User: The target is the ferric uptake regulation protein: MINFIEILKEHKIAPSLQRIKILEYLHNYKTHPTADMIYKALIDEIPTLSKTTVYNTLKTFVEKGILAELSLFENEVRYEYNTEPHIHFKCVNCGKIFDISASYECLKNKDVDGHKVLEHHINLKGICKNCRKKER

The starting nanobody is: QVQLQESGGGLVQAGGSLRLSCAASGSIPDNYLVGWYRQAPGKQRELVAAIDSDGLTLYANSVKGRFTISRDNAANTVYLQMNSLKPEDTAVYYCNVDDWDPEEDEDEYWGQGTQVTVSS

Folding the sequences together gives this model.
Amino acid sequence: MINFIEILKEHKIAPSLQRIKILEYLHNYKTHPTADMIYKALIDEIPTLSKTTVYNTLKTFVEKGILAELSLFENEVRYEYNTEPHIHFKCVNCGKIFDISASYECLKNKDVDGHKVLEHHINLKGICKNCRKKER
Amino acid sequence: QVQLQESGGGLVQAGGSLRLSCAASGSIPDNYLVGWYRQAPGKQRELVAAIDSDGLTLYANSVKGRFTISRDNAANTVYLQMNSLKPEDTAVYYCNVDDWDPEEDEDEYWGQGTQVTVSS
């Protein structure tokens, strides 16, 4: 079992079972969920869970560096556990977000033109392979 | 300051049951997480079950359906009911009260452990 209690403490977050279950969900599912999707997935298991608790927990997790907040798309915030640099692809036809495992060595630079780089984000938009099949 | 006293460990045959108790005393926090951990010889300590102040529970996959964590707030005691015990459950079991907070002078607290031995 992954020790989510220690992960929370390492990032200066007091552990709670609601926070652990939210973090576990994001660790186990790579679907790039919204806060509402996380709430709906967990409410049957945690009947006392509120939407406010989910939003505040996710905000805290992003602020403390556990999660990445994905704001590629207006009016829609997505979350993911993996904070390592990688590429996201959004299909403009079906709306799904995919992880792309392509190498991007130039984005490992921590210093660009004298600026200290804290984060790298690569976001692609296009038509996914499934939607391309439907267009044929 | 929280003091934890564990009890209920012992020797039991496979398929048997034990009930561990963790009695808390002292300055018990209002919002806390109580966990049972175990450590077998040569293994790292692992979380077995946890319960929070709202009664929400968490179980390790290896014990789901066999172990039940519960609490008695009037007695400040948390229980671990262990059923259908297997030799693999043999370990020292530790009670933990977690009130860790980066902004407060609060800590986690551990009991001294109680030995559970399951014979085949």
């Amino acid at each position: 079992m992954i020790n989510f209690i220690e992960i929370l403490k390492e990032h200066k977050i007091a552990p709670s079972l609601q926070r652990i279950k939210i973090l576990e969900y994001l660790h186990n599912y790579k679907t790039h969920p919204t806060a509402d999707m996380i709430y709906k997935a967990l409410i049957d298991e945690i009947p006392t869970l509120s939407k406010t608790t989910v939003y505040n927990t996710l905000k805290t997790f992003v602020e403390k560096g556990i999660l990445a907040e994905l704001s590629l798309f207006e009016n829609e915030v997505r979350y993911e556990y993996n904070t390592e640099p990688h590429i996201h692809f959004k299909c403009v036809n079906c709306g799904k977000i995919f992880d792309i495992s392509a190498s991007y060595e130039c984005l490992k630079n921590k210093d660009v033109d004298g600026h200290k780089v804290l984060e790298h984000h690569i976001n692609l938009k296009g038509i996914c392979k499934n939607c391309r099949k439907k267009e044929r | 300051q929280v003091q934890l006293q564990e009890s209920g460990g012992g020797l039991v045959q496979a398929g048997g049951s034990l009930r561990l108790s963790c009695a808390a005393s002292g300055s018990i926090p209002d919002n806390y997480l109580v966990g049972w951990y175990r450590q077998a010889p040569g293994k790292q300590r692992e979380l077995v079950a946890a319960i929070d102040s709202d009664g929400l529970t968490l179980y390790a996959n290896s014990v789901k359906g066999r172990f039940t964590i519960s609490r008695d707030n009037a007695a400040n005691t948390v229980y671990l009911q262990m059923n259908s015990l297997k030799p693999e459950d043999t370990a020292v079991y530790y009670c933990n009260v977690d009130d860790w907070d980066p902004e407060e002078d609060e800590d986690e607290y551990w009991g001294q452990g109680t030995q559970v031995t399951v014979s085949s």

Advisor: Every structure and outcome here is a prediction, and none rests on a binding measurement.

User: With each chain numbered sequentially, what does the nanobody's L56V/L58I/P102I do in the first round?

Advisor: In CDR2, L56 touches target L17, Q18, K21 and I46, and L58 shares L17. In CDR3, P102 rests on target K12 and A14. The combination is predicted to be very harmful. No reliable binding mode emerges, so contacts cannot explain the loss.

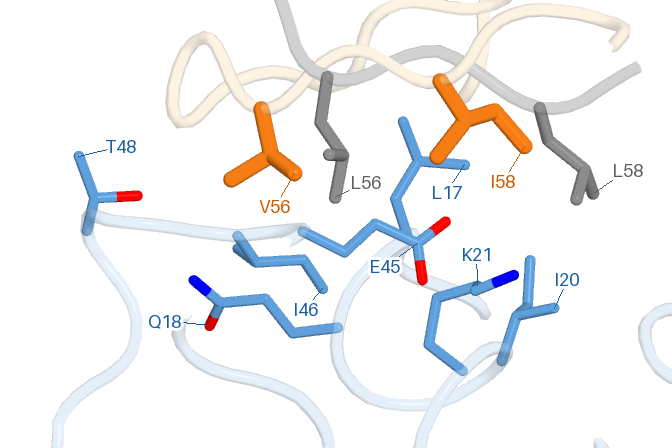
L56V and L58I near target L17, Q18, K21 and I46, with old side chains gray, new ones orange and target residues blue. These views use one predicted model apiece and draw its polar contacts as dashes; the text goes by what most predictions agree on, which may be fewer bonds.

User: What about D99E/P102S/E108D?

Advisor: D99 has no lasting contact, P102 meets target K12 and A14, and E108 forms a salt bridge with target K9 near the like-charged E6. This variant is inferior by the score and cannot be placed confidently. Serine may loosen the loop, or the shorter aspartate may reach the lysine poorly.

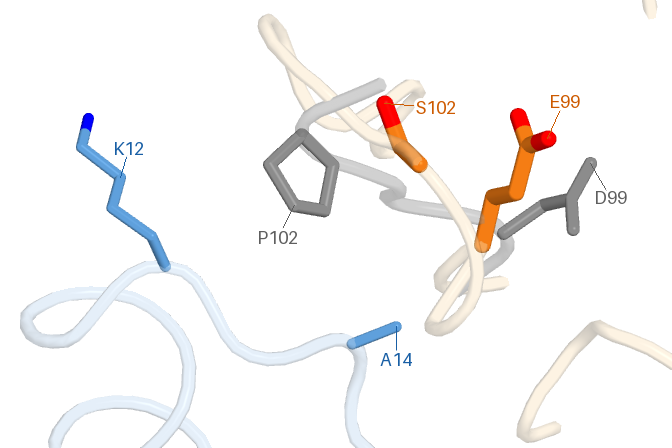
P102S and D99E overlaid on the earlier pose, with target K12 and A14.

User: And L56F/L58P/D98N?

Advisor: Both leucines lie against target L17, while D98 pairs with target K9. The result is far inferior by the score, with no dependable pose. Proline could distort the strand at 58, though its effect is not isolated.

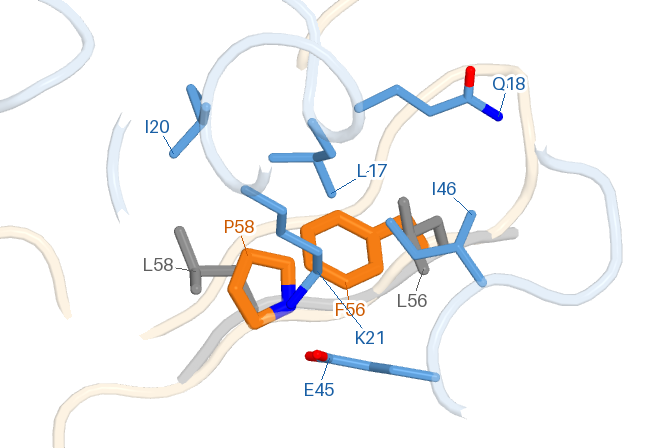
L56F and L58P overlaid on the earlier pose, near target L17, Q18 and K21.

User: How does D52N fare alone?

Advisor: D52, in CDR2, sits against target L17. Replacing it is predicted to be harmful, and the placement becomes uncertain. Asparagine is similar in size, so charge or hydrogen bonding may matter here.

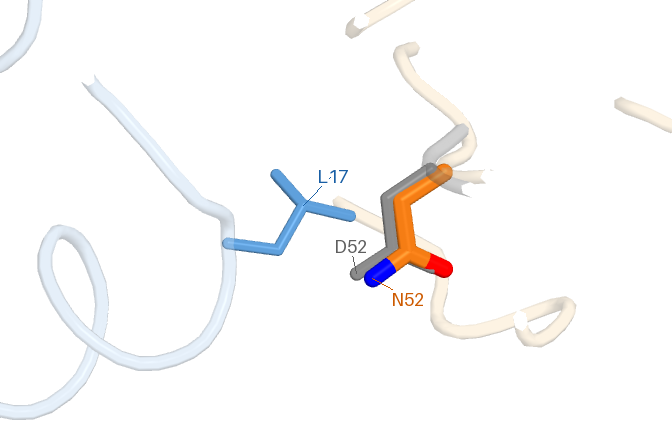
D52N beside target L17.

User: What happens with W100D/P102I/E108Y?

Advisor: W100 covers target K9, K12, I13 and A14, P102 shares part of that patch, and E108 pairs with target K9. These CDR3 changes are predicted to be very harmful. No trustworthy pose remains, plausibly because a broad aromatic surface and a salt bridge disappear together.

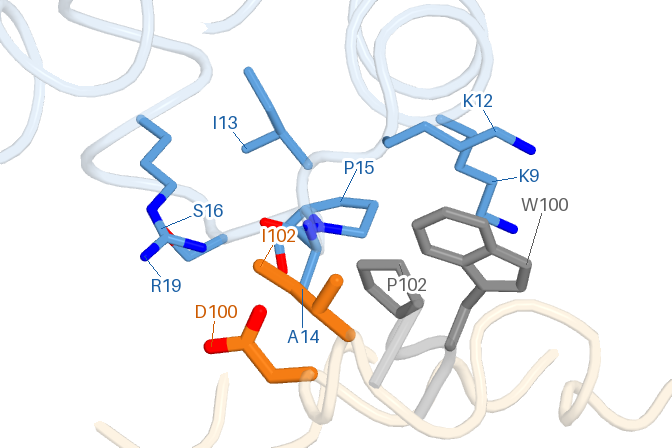
W100D and P102I overlaid on the earlier pose, near target K9, K12, I13 and A14.

User: And D101L?

Advisor: D101, in CDR3, only grazes target A14. Leucine is inferior by the score and leaves the binding mode unresolved. So faint a contact does not explain the loss.

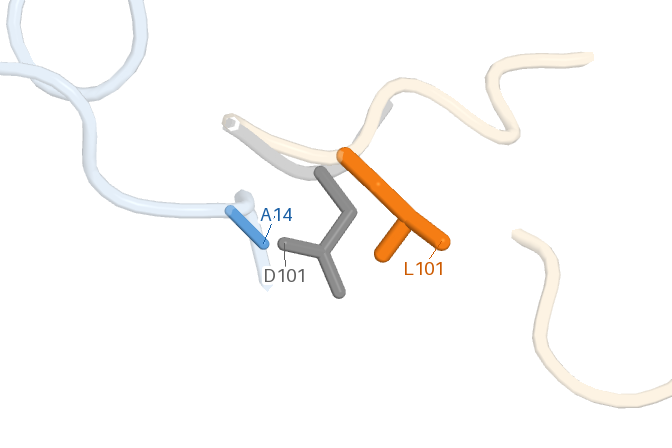
D101L beside target A14.

User: What does D52R do?

Advisor: It replaces the small acid against target L17 with a long, positive side chain, which is predicted to be very harmful. Without a reliable pose, one can only suspect that arginine fits poorly beside that leucine.

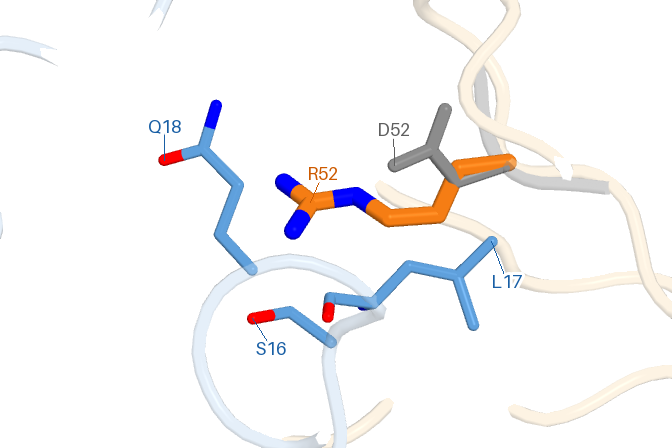
D52R overlaid on the earlier pose, with target S16, L17 and Q18.

User: How about L33Y/D52W/D98N?

Advisor: L33, in CDR1, and D52 both touch target L17, and D98 pairs with target K9. The set is predicted to be harmless but brings no gain, so the starting design remains the current lead.

The nanobody shifts. W52 lies along target P15, S16, L17 and I20 and hydrogen-bonds to the P15 backbone, while Y33 and N98 hydrogen-bond to target K9. L56 loses target K21 and I46, and T57 loses its backbone hydrogen bond to that lysine. The gains and losses may cancel.

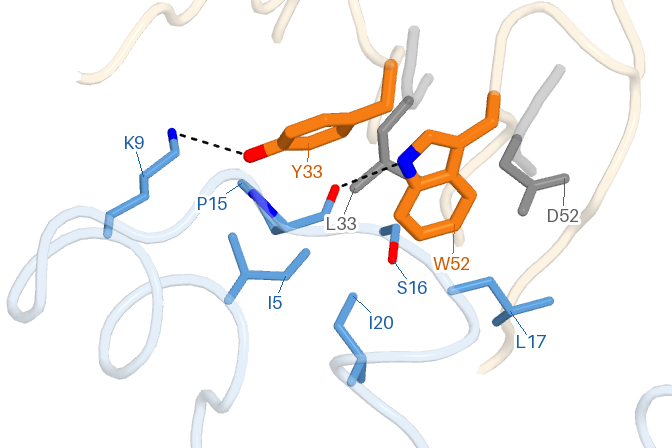
L33Y and D52W among target I5, K9, P15, L17 and I20.

User: What comes of D98N/P102E/D105N?

Advisor: D98 has its salt bridge to target K9, P102 touches target K12 and A14, and D105 has no stable partner. This combination is predicted to be helpful and becomes the current lead.

N98 hydrogen-bonds to target K9 and packs against it and P15, while E102 and N105 make no lasting contact. W100 trades target K9, K12 and I13 for P15 and S16, and L33 also reaches target P15. A neutral amide may suit the edge of that nonpolar ring, and removing the binder's proline may let CDR3 resettle, but no single change can be credited.

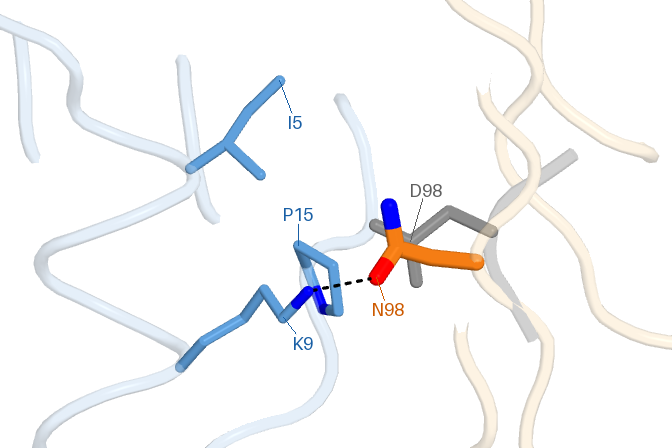
D98N with target I5, K9 and P15.

User: From there, what does E106V do?

Advisor: In the current lead, CDR3's E106 touches target A14 and hydrogen-bonds to its backbone. Valine is superior by the score and is carried forward. It nestles against target K9 and A14, while L47 and L58 pick up target M1 and L33 loses target P15. A compact nonpolar group probably suits the alanine methyl and the lysine's hydrocarbon stem.

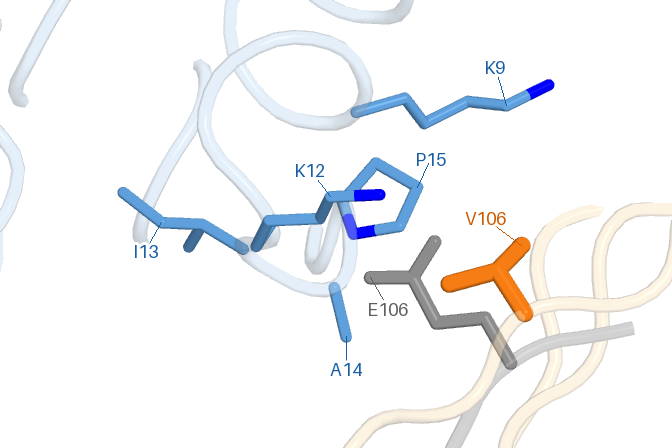
E106V near target K9, A14 and P15.

User: And Y59R?

Advisor: Y59, in CDR2, just brushes target M1. The change is about level by the score and is not kept. Arginine finds no steady partner, suggesting that this position contributes little.

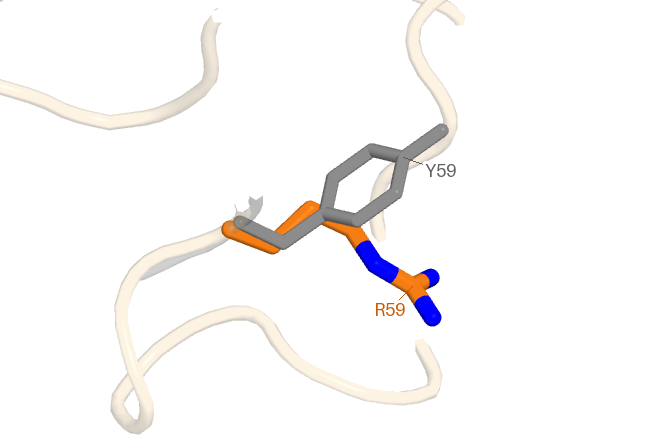
Y59R, with no target residue close enough to draw.

User: What about D52A/L58I/E104Q?

Advisor: D52 touches target L17, and L58 touches target M1 and L17. E104, in CDR3, hydrogen-bonds to the backbone of target A14 and forms a salt bridge with target R19. Together the changes are predicted to be very harmful.

A52 still meets target L17, and I58 reaches target L17, I20 and K21. Q104 keeps the backbone bond but offers target R19 only a hydrogen bond. L33, L56 and T57 lose target L17, Q18 and K21, respectively. Both the missing charge pair and a disturbed CDR2 could contribute.

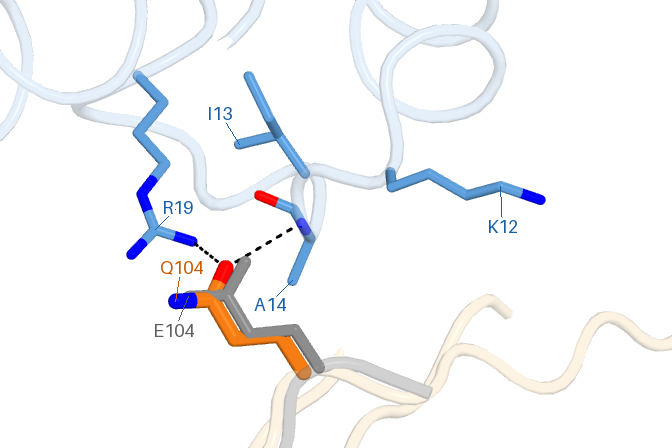
E104Q near target A14 and R19.

User: How does L33Y/D52S/L56I turn out?

Advisor: All three old residues touch target L17, with L33 also on target I5, and L56 on target Q18 and I46. By the score, the variant is far inferior. Those contacts survive, Y33 adds target P15, and N98 stops packing against target K9. The contacts hardly explain so large a drop, though D52 is again replaced.

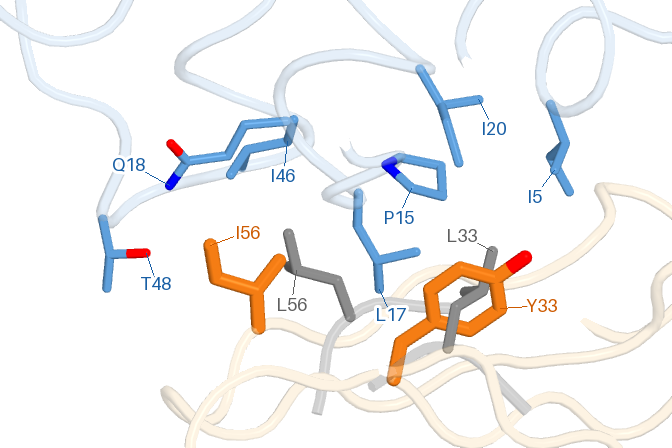
L56I and L33Y among target I5, P15, L17, Q18 and I46.

User: And D52N/Y59N/N98D?

Advisor: D52 rests on target L17, Y59 skims target M1, and N98 packs and hydrogen-bonds with target K9. This set is predicted to be very harmful. D98 regains its salt bridge, but N52 only grazes target L17 and Q18, N59 has no steady contact, and T57 loses target K21. D52N is unfavorable alone, making it a likely contributor.

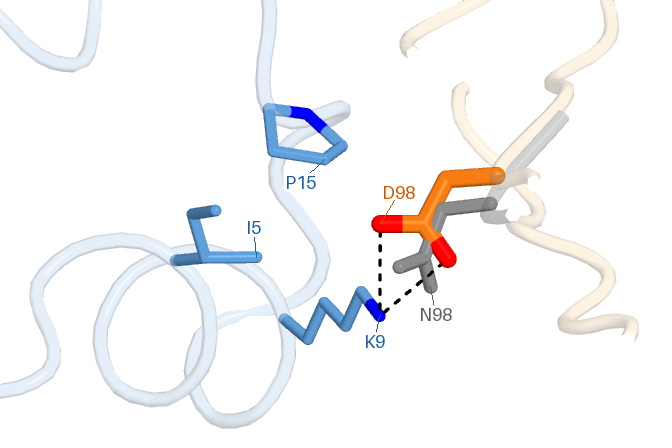
N98D with target I5, K9 and P15.

User: What does L58I/N98I/E104R do?

Advisor: L58 touches target M1 and L17, N98 bonds to target K9, and E104 holds target A14 and R19. The variant is inferior by the score. I58 retains only target L17, I98 meets target K9 and P15 without a hydrogen bond, and R104 disengages. Target R19 pairs with binder E103 instead, so it may repel the new arginine.

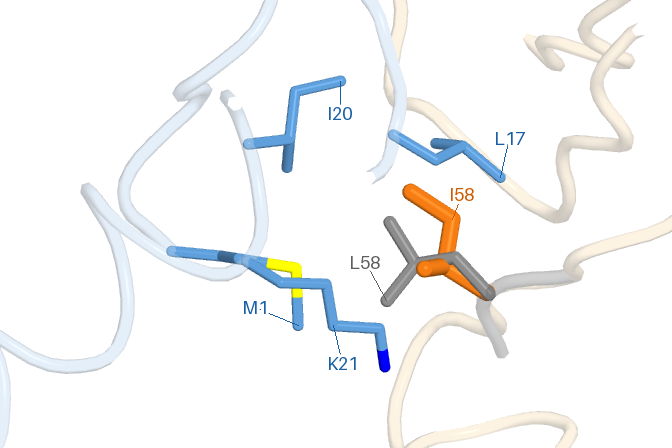
L58I with target M1, L17, I20 and K21.

User: How about I51N?

Advisor: I51, in CDR2, makes only glancing contact with target L17. The change is predicted to be harmless, and the current lead stays as it is. N51 is equally peripheral, which may explain the tolerance. Elsewhere, L33 gains target P15, while contacts with target M1 and the hydrogen bond to target K21 lapse.

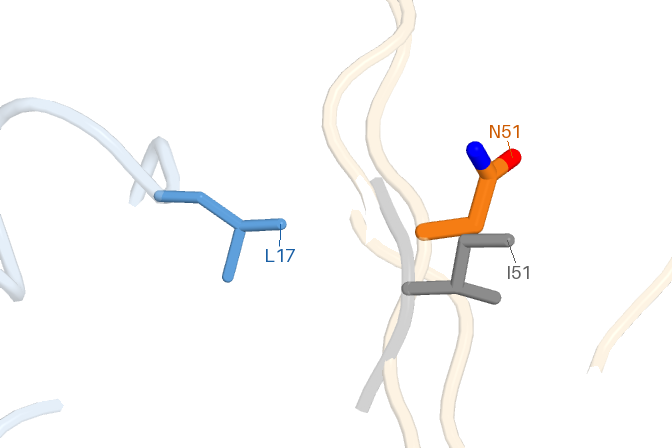
I51N beside target L17.

User: And V34I/I51N/L56I?

Advisor: V34, in CDR1, has no regular contact, I51 brushes target L17, and L56 lies on target L17, Q18 and I46. The combination is predicted to be helpful and becomes the current lead.

I56 keeps the same partners, and I34 and N51 stay peripheral. A50 gains target L17, and L58 trades target M1 for K21 and E45. T57 loses its bond to target K21, and N98 its packing on target K9. Subtle repacking may seat CDR2 better, but I51N alone is neutral and L56I also appears in a losing set, so the credit cannot be assigned.

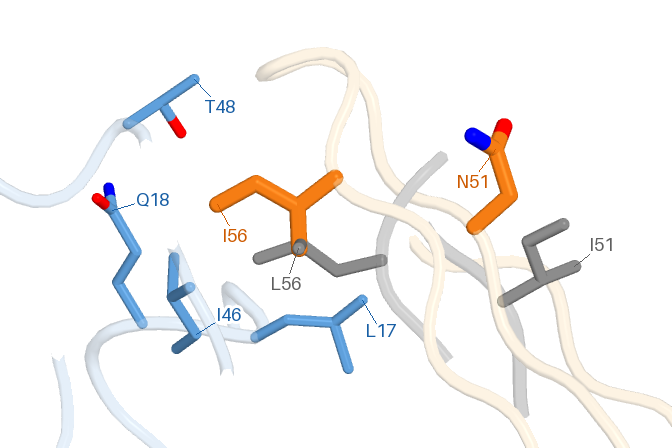
L56I and I51N near target L17, Q18, I46 and T48.

User: Which design is best overall?

Advisor: The one carrying V34I/I51N/L56I/D98N/P102E/D105N/E106V, which is far superior to the start by the score and has a confidently predicted interface: QVQLQESGGGLVQAGGSLRLSCAASGSIPDNYLIGWYRQAPGKQRELVAANDSDGITLYANSVKGRFTISRDNAANTVYLQMNSLKPEDTAVYYCNVNDWDEEENVDEYWGQGTQVTVSS

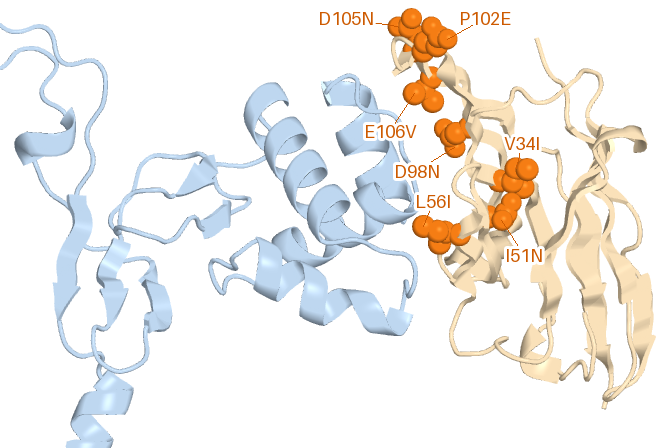
The final complex, with the target pale blue, the binder pale orange and side chains that differ from the start as orange spheres.

User: What does this target want from a binder?

Advisor: The predictions favor aliphatic side chains around target L17, supplied by binder L33, A50, I56 and L58. Beside them they favor D52, which in the final model hydrogen-bonds to the backbone of target L17. Framework Y37, L47 and W110 cover target M1 and I2.

In CDR3, they favor nonpolar W100 and V106 over target A14 and P15, an amide at 98 and an acid at 108 for target K9, and an acid at 104 for target R19.

They disfavor asparagine or arginine at 52 and leucine at 101, and the only tolerated replacement of D52 is tryptophan, alongside other changes in a shifted pose. Replacing L58, W100, E104 or E108 also looks risky, although that evidence comes entirely from combined changes.